Designing a minibinder against a bacterial nucleotidyltransferase domain

The target is a bacterial polymerase beta nucleotidyltransferase domain-containing protein.

Target sequence: MNALIKEKVGLFLERLSDNGITPEKAYIFGSYAKGIENRLSDIDIAIISSGLSNDRFKERIRLMKIAYSVDSRIEPVPFNSATFVEEDPLVWEILTTGMLL

Starting binder sequence: MRFFSRKFKKAFKKVLFELAEYLVKNGGDEDFDDILDKVLKELNVDEEEKKELRKYFTEDLFKDFTIEELKAIAKNLRIYLAER

Structure prediction before any mutation:
Amino acid sequence: MNALIKEKVGLFLERLSDNGITPEKAYIFGSYAKGIENRLSDIDIAIISSGLSNDRFKERIRLMKIAYSVDSRIEPVPFNSATFVEEDPLVWEILTTGMLL
Amino acid sequence: MRFFSRKFKKAFKKVLFELAEYLVKNGGDEDFDDILDKVLKELNVDEEEKKELRKYFTEDLFKDFTIEELKAIAKNLRIYLAER
Repeated sequence: MNALIKEKVGLFLERLSDNGITPEKAYIFGSYAKGIENRLSDIDIAIISSGLSNDRFKERIRLMKIAYSVDSRIEPVPFNSATFVEEDPLVWEILTTGMLL
Repeated sequence: MRFFSRKFKKAFKKVLFELAEYLVKNGGDEDFDDILDKVLKELNVDEEEKKELRKYFTEDLFKDFTIEELKAIAKNLRIYLAER
């Protein structure tokens, strides 16, 4: 993952904390984690926190507001800590192909 | 997450871009629902998709955005949309 992308992701995580959303865990997944990205690829980031509710539309919008102020390629995916479980196929993908931040 | 189709994600980003641009330029003097109606009228999406988009784009959602956040969103989305 190149230095510019690392800088953007770091800034996004910093702004999450500034907005009261402290990630307990965060993963890059998708094409950037697999090393098959191009400049048009989404930067998929899973954000795991007990402070995120189970209302996925509301939480995704809240995260997207912050993400898009940094870089509109960032596609955040919120998880309440209790819902980040292997029985969820997306969680399985994140755990098996993702990169812990 | 993966609930959004590619078409819906693109429509979502277009609506967000147009709203951010408008709010930066006009300072929020017009009725938000009127602005949203104008933006949705221009989208080539079906009525069910418009209904879903209206659930996300409410005046309450945008109350917490600063002008600087709206400028950054509009800038980044302009680049994103121009490349696609």

Every structure and every effect on binding described here is a computed prediction, not a measurement.

1. The binder's Phe65 sits in a loop and rests against the target's Lys65. What's the verdict on F65Y, which adds just a hydroxyl to the ring? Prediction: Unfavourable, with weaker binding. The variant has no reliable placement on the target, so there are no new contacts to inspect. One possibility is that the hydroxyl gives up water without finding a hydrogen-bond partner. The starting sequence remains the best design so far.

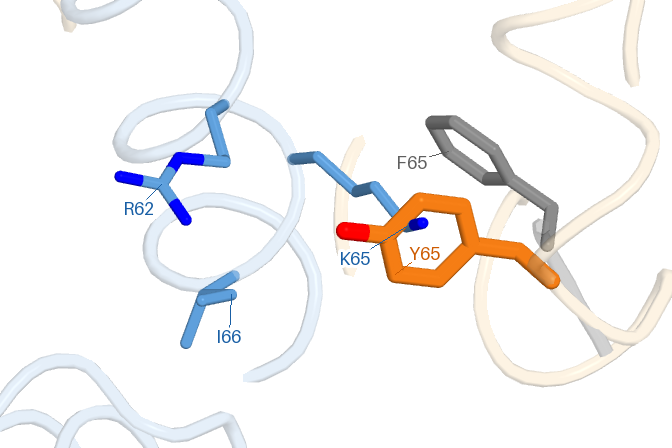
F65Y overlaid on the earlier pose, with the old side chain gray, the new one orange, and target Arg62, Lys65 and Ile66 blue. Each close-up shows one of several predicted models, with close polar atoms joined by dashes; the text counts only contacts that most of the models share.

2. In the binder, Lys9 of helix 1 has no steady partner, while in helix 4 Glu69 grazes target Lys65 and Leu77 lies against target Ser72. Does the K9I+E69V+L77I variant gain or lose affinity for the target? Prediction: It loses affinity. No dependable complex emerges. All three new side chains branch next to the backbone, which helices tend to dislike, but no single change can be blamed.

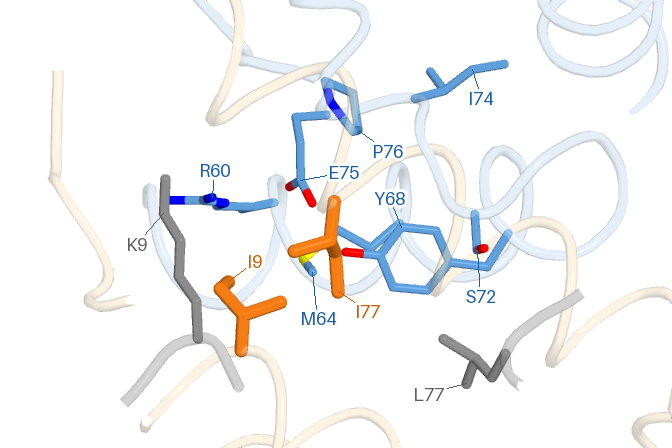
L77I and K9I on the earlier pose, with target Arg60, Tyr68, Ser72 and Glu75.

3. Ile73, in binder helix 4, touches target Tyr68 and Ser69, and binder Leu77 meets target Ser72. The binder's terminal Arg84 leans on target Leu40 and hydrogen-bonds to its backbone. Which direction does affinity move with I73V+L77Q+R84K? Prediction: Downward. The binder's position becomes uncertain. Less hydrophobic surface on helix 4 could be responsible, as could the loss of arginine's broad hydrogen-bonding group.

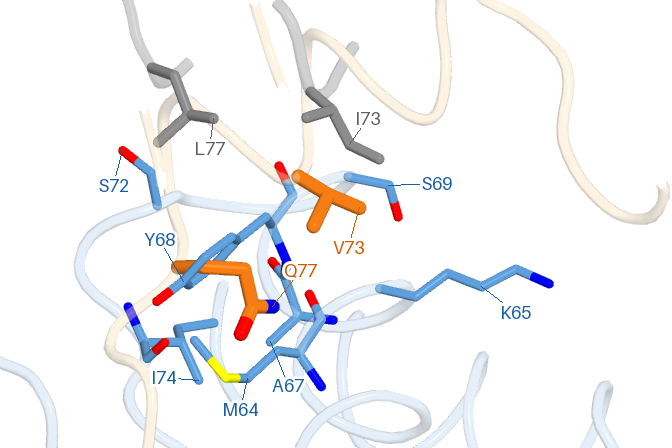
I73V and L77Q on the earlier pose, with target Tyr68, Ser69 and Ser72.

4. Lys13, in binder helix 1, lies along target Tyr68, hydrogen-bonds to the backbone of target Ser72 and forms a salt bridge with target Glu75. Binder Lys9 is unengaged, and binder Ile73 meets target Tyr68 and Ser69. What's the verdict on K9R+K13I+I73M? Prediction: Unfavourable; binding weakens. No clear binding arrangement remains. Isoleucine cannot reproduce lysine's polar bonds, which makes K13I a plausible culprit, though it is not tested alone.

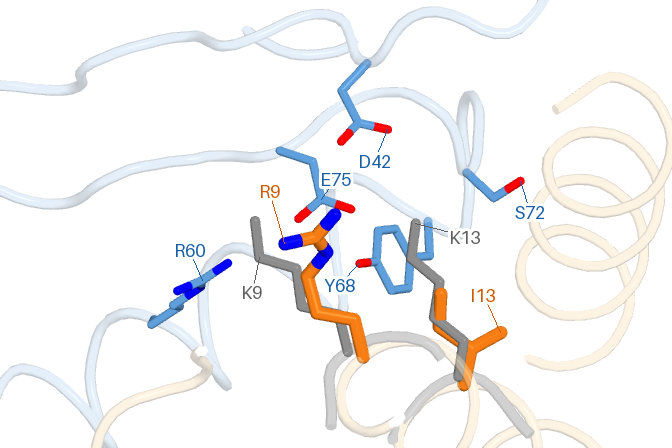
K13I and K9R on the earlier pose, with target Asp42, Tyr68, Ser72 and Glu75.

5. In binder helix 4, Asn76 hydrogen-bonds to the backbone of target Tyr68, a residue that binder Ile73 also touches. Can you tell whether I73E+N76T gains or loses affinity? Prediction: It loses affinity. The variant cannot be placed with confidence. Glutamate may be costly to bury beside an aromatic ring, and threonine may be too short to reach the target's backbone.

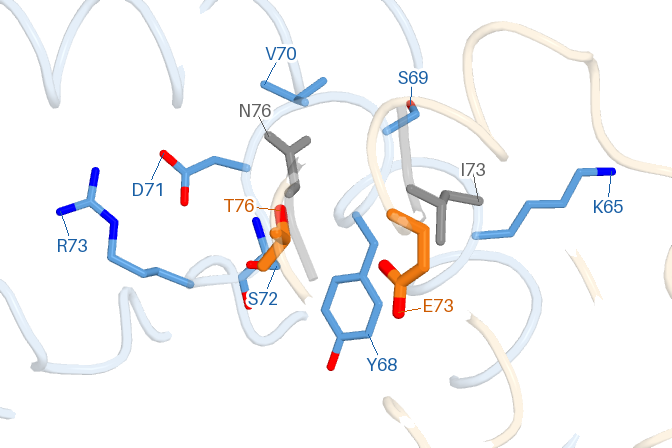
N76T and I73E on the earlier pose, with target Tyr68, Ser69 and Ser72.

6. The target's Lys65 is in contact with binder Phe65 and, faintly, binder Glu69. Which way does affinity move with F65H+E69M? Prediction: Downward. The modelled complex is too uncertain to read. Lysine offers a greasy stem and a positive tip, and these changes may suit both less well, making the ring more polar and removing a nearby negative charge.

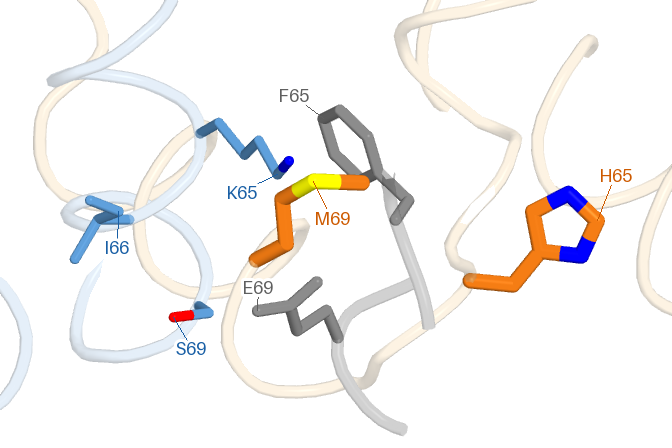
F65H and E69M on the earlier pose, with target Lys65, Ile66 and Ser69.

7. Tyr56, in binder helix 3, sits against target Phe57 and Ile61. What's the verdict on Y56F? Prediction: Neutral, with binding about unchanged. The new ring keeps its contact with target Ile61 but not with target Phe57. The hydroxyl appears dispensable in this design, and the change is not kept.

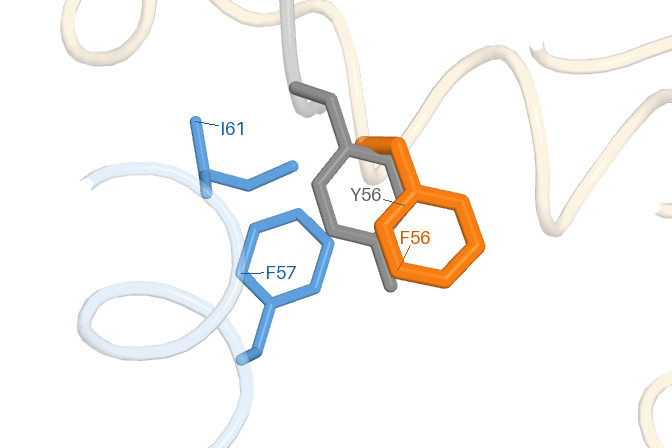
Y56F with target Phe57 and Ile61.

8. Ala72, in binder helix 4, touches target Ser69, while binder Phe65 meets target Lys65. Does F65Y+A72V gain or lose affinity? Prediction: It loses affinity. No trustworthy pose is found. Since F65Y alone behaves the same way, valine evidently fails to rescue it, and its own effect remains unknown.

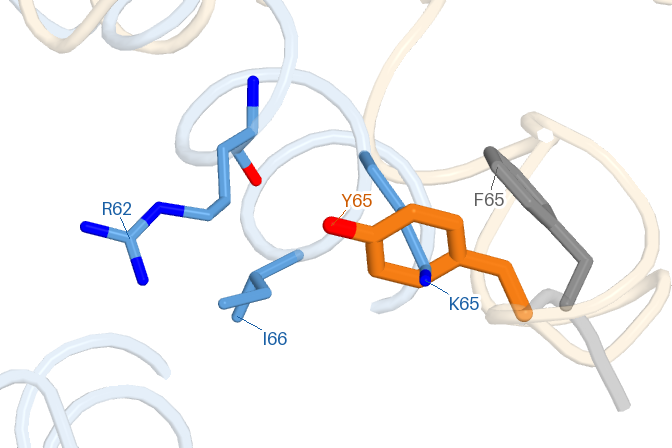
F65Y on the earlier pose, with target Arg62, Lys65 and Ile66.

9. Glu83, at the end of binder helix 4, only brushes target Leu40. Which direction does affinity move with E83A? Prediction: Nowhere; it stays about level. The alanine lightly touches target Arg39 and Leu40, and elsewhere binder Lys9 gains a salt bridge to target Asp44. That bridge brings no evident benefit, and the change is set aside.

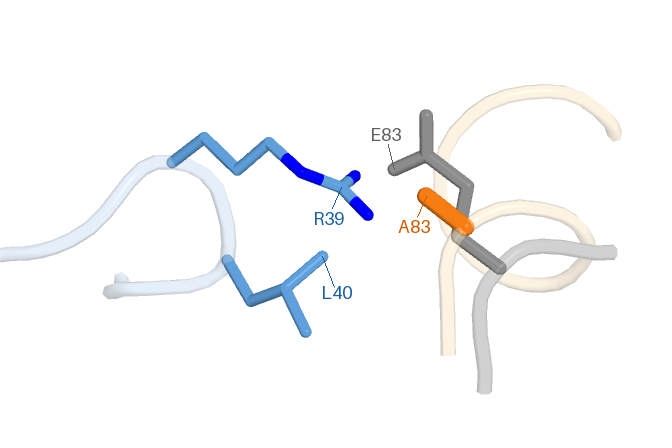
E83A with target Arg39 and Leu40.

10. The binder's Phe3, in its opening loop, has no steady contact. Its Leu16, in helix 1, presses on target Tyr68, and its Tyr80, in helix 4, skims target Asp42 and Ser72. What's the verdict on F3L+L16K+Y80R? Prediction: Unfavourable, with weaker binding. The binder finds no convincing seat. Putting a charge where leucine met the aromatic ring is a likely cost, although the other changes may contribute.

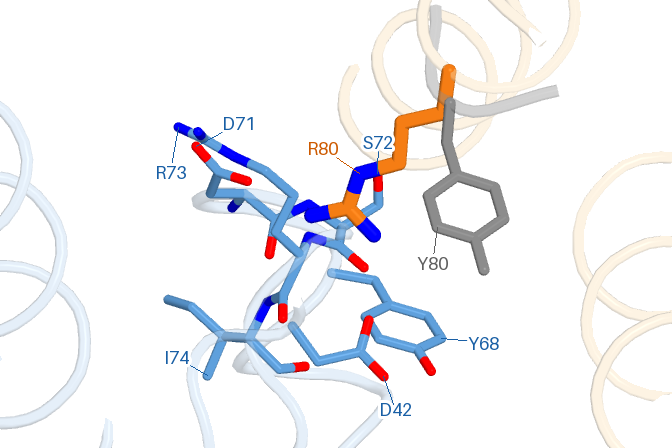
Y80R on the earlier pose, with target Asp42, Ser72 and Arg73.

11. Binder Glu83, with its slight touch on target Leu40, now has its charge reversed. Does E83R gain or lose affinity? Prediction: Neither; affinity is about the same. The arginine lies near the like charge of target Arg73, perhaps tolerated because water screens charges at the edge of an interface. The starting sequence is still the best design so far.

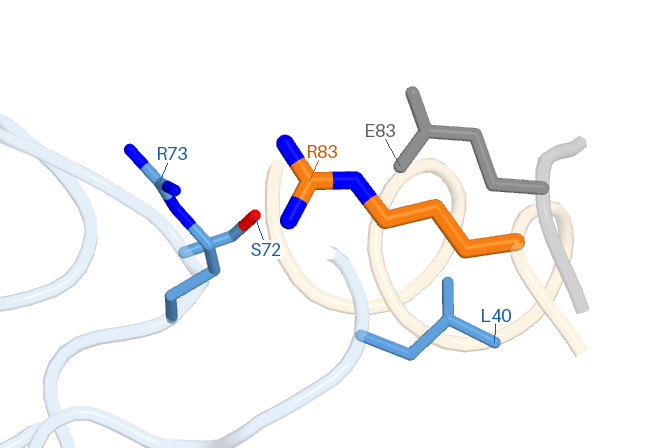
E83R with target Leu40, Ser72 and Arg73.

12. Next door, binder Arg84 both rests on target Leu40 and hydrogen-bonds to its backbone. Which way does affinity move with R84A? Prediction: Downward. The complex is no longer well defined. This single change suggests that the long terminal side chain provides an anchor that a methyl group cannot.

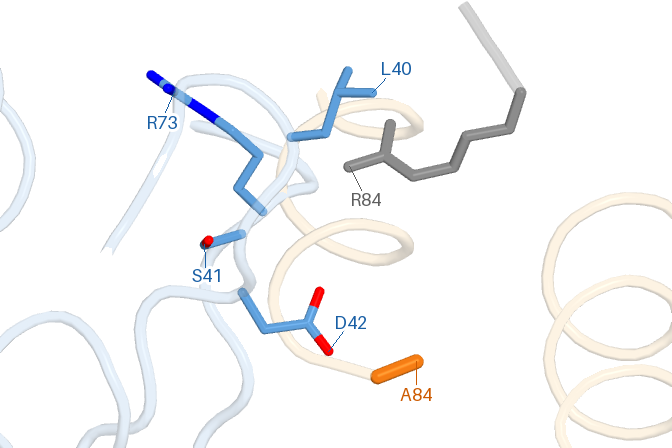
R84A on the earlier pose, with target Leu40, Ser41, Asp42 and Arg73.

13. Back in binder helix 1, Lys9 lacks a steady partner and Leu16 touches target Tyr68. What's the verdict on K9R+L16F? Prediction: Favourable; binding improves greatly. Binder Arg9 forms salt bridges with target Asp42 and Asp44 and lies against target Glu75, while binder Phe16 keeps the contact with target Tyr68. Arginine's forked tip plausibly suits the acidic patch, and phenylalanine offers the tyrosine a broader surface. The credit cannot be divided, and both changes enter the best design so far.

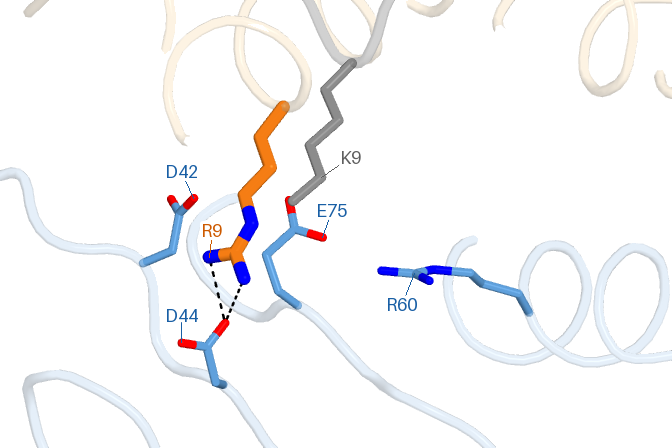
K9R with target Asp42, Asp44, Arg60 and Glu75.

14. In this new background, binder Arg84 still holds target Leu40 through packing and a bond to its backbone. Does R84Q gain or lose affinity? Prediction: It loses affinity. Glutamine scarcely reaches that leucine, and the binder shifts. Its Arg9 loses the bridge to target Asp42 and approaches the positive target Arg60, while its Tyr56 leaves target Ile61. This again suggests an anchoring role for the terminal arginine, which stays.

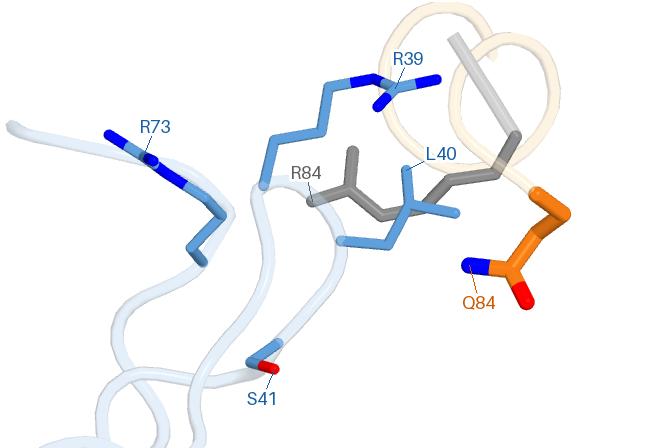
R84Q with target Arg39, Leu40, Ser41 and Arg73.

15. The binder's Leu61, in the loop after helix 3, lies against the target's Ile61. Which direction does affinity move with L61V? Prediction: Sharply upward. Valine keeps that contact, binder Phe57 joins it on target Ile61, and binder Met1 reaches target Phe79. The smaller side chain may let its neighbours settle closer to the target. L61V joins the best design so far.

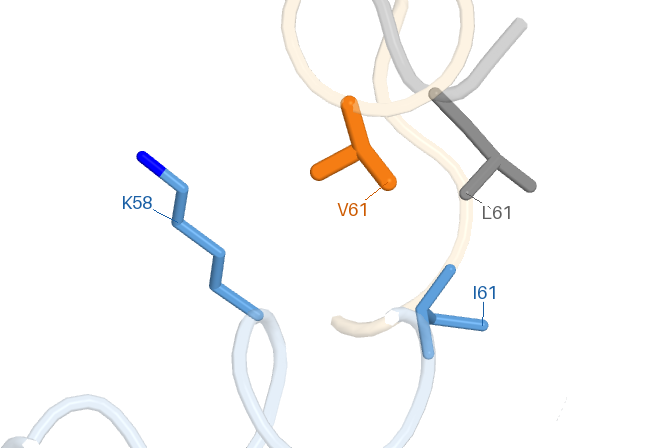
L61V with target Lys58 and Ile61.

16. Phe12, in binder helix 1, covers target Ile61 and Met64, and the binder's loop residue Phe57 meets the same isoleucine. What's the verdict on F12L+F57L? Prediction: Unfavourable, with much weaker binding. Binder Leu12 retains both partners, but binder Leu57 hardly reaches target Ile61, and binder Met1 loses target Val77, Pro78 and Phe79. Leucines probably fill this hydrophobic region less fully, though either change could dominate. Both rings stay.

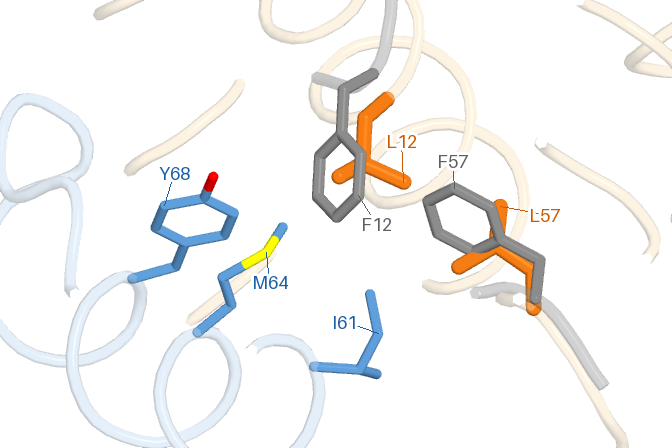
F12L and F57L with target Ile61, Met64 and Tyr68.

17. Asp34, in binder helix 2, makes no steady target contact, and binder Glu83 just grazes target Arg39 and Leu40. Does D34K+E83A gain or lose affinity? Prediction: It loses a great deal. Binder Lys34 remains unengaged and binder Ala83 brushes target Leu40. The pose shifts, with the binder's Met1 losing contacts as its Phe3 and Phe4 gain others. The contacts do not explain so large a drop, especially as E83A was neutral in the starting design. The pair is discarded.

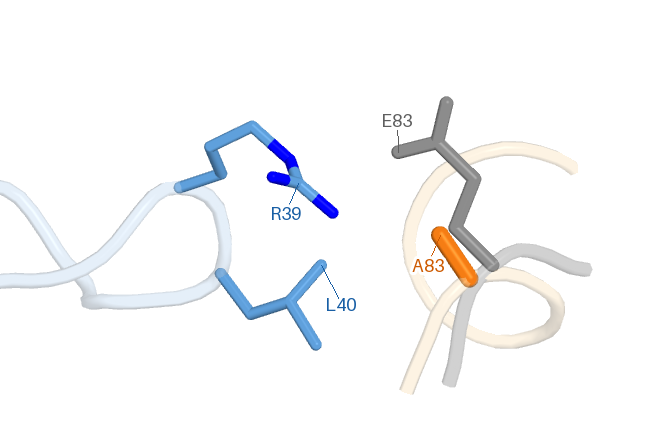
E83A with target Arg39 and Leu40.

18. Neither the binder's Asp34 nor its loop residue Val45 steadily touches the target, while its Phe65 now meets target Ile61 and Lys65. Which way does affinity move with D34K+V45I+F65L? Prediction: Upward. Of the new residues, only binder Leu65 makes steady contact, with target Lys65. The pose shifts, bringing binder Phe3 and Phe4 onto target Phe57 as binder Met1 gives up contacts. Leucine is nonpolar, unlike the tyrosine and histidine tried here, and may suit the lysine's stem, but the cause of the gain is not isolated. All three changes enter the best design so far.

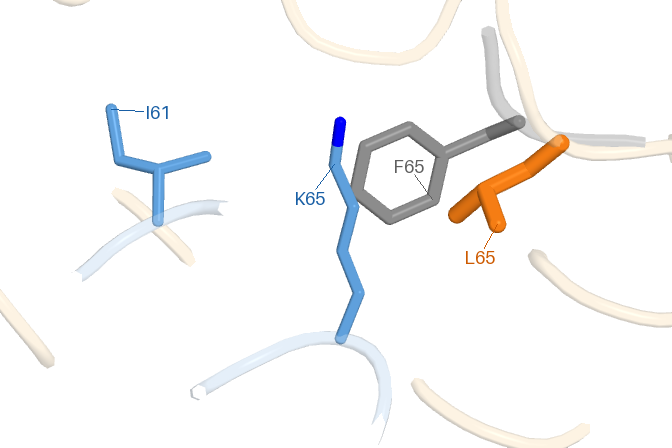
F65L with target Ile61 and Lys65.

19. Binder Lys13 still lies along target Tyr68, bonds to the backbone of target Ser72 and pairs with target Glu75. What's the verdict on K13D? Prediction: Unfavourable, with far weaker binding. No reliable complex remains. Aspartate is probably too short to replace lysine's contacts, and it points a negative charge toward the glutamate. The lysine stays.

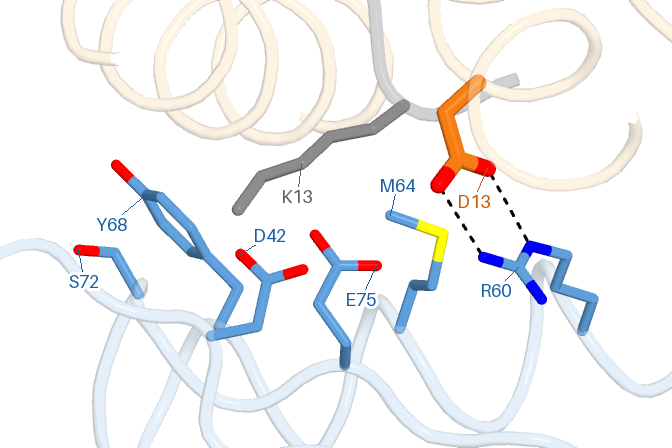
K13D on the earlier pose, with target Tyr68, Ser72 and Glu75.

The best design overall comes from round 18. It carries K9R+L16F+D34K+V45I+L61V+F65L and is predicted to bind far better than the start, with a confidently modelled interface.

Final sequence: MRFFSRKFRKAFKKVFFELAEYLVKNGGDEDFDKILDKVLKELNIDEEEKKELRKYFTEDVFKDLTIEELKAIAKNLRIYLAER

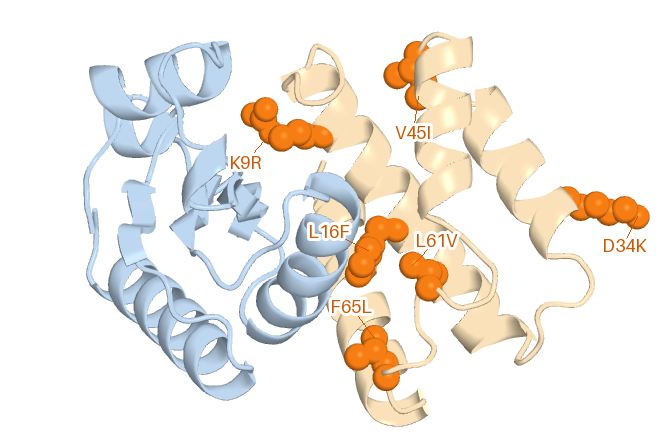
The whole final complex, with the target pale blue, the binder pale orange and side chains that differ from the start as orange spheres.

What does this target want from a binder? The predictions favour hydrophobic cover for the target helix bearing Phe57, Ile61, Met64 and Tyr68. The binder supplies it with phenylalanines at 3, 4, 8, 12, 16 and 57 and an aromatic ring at 56. Bigger is not always better, since valine is preferred to leucine at binder position 61. Nonpolar side chains at binder positions 65 and 73 appear to suit the surface around target Lys65.

Among polar contacts, the predictions most clearly favour binder Lys13, facing target Glu75 and Ser72, and binder Arg84, reaching the backbone of target Leu40. Binder Asn76 and Tyr80 add hydrogen bonds, though neither is tested alone. Binder Arg9 is favoured together with Phe16, but its salt bridges do not persist: in the final model it lies against target Arg60, and binder Arg6 pairs with target Asp44.

The predictions argue against an acid at binder position 13, a shorter side chain at 84 and a polar ring at 65. Less certainly, because those changes come in groups, they also discourage charges at 16 and 73 and shrinking the rings at 12 and 57 together.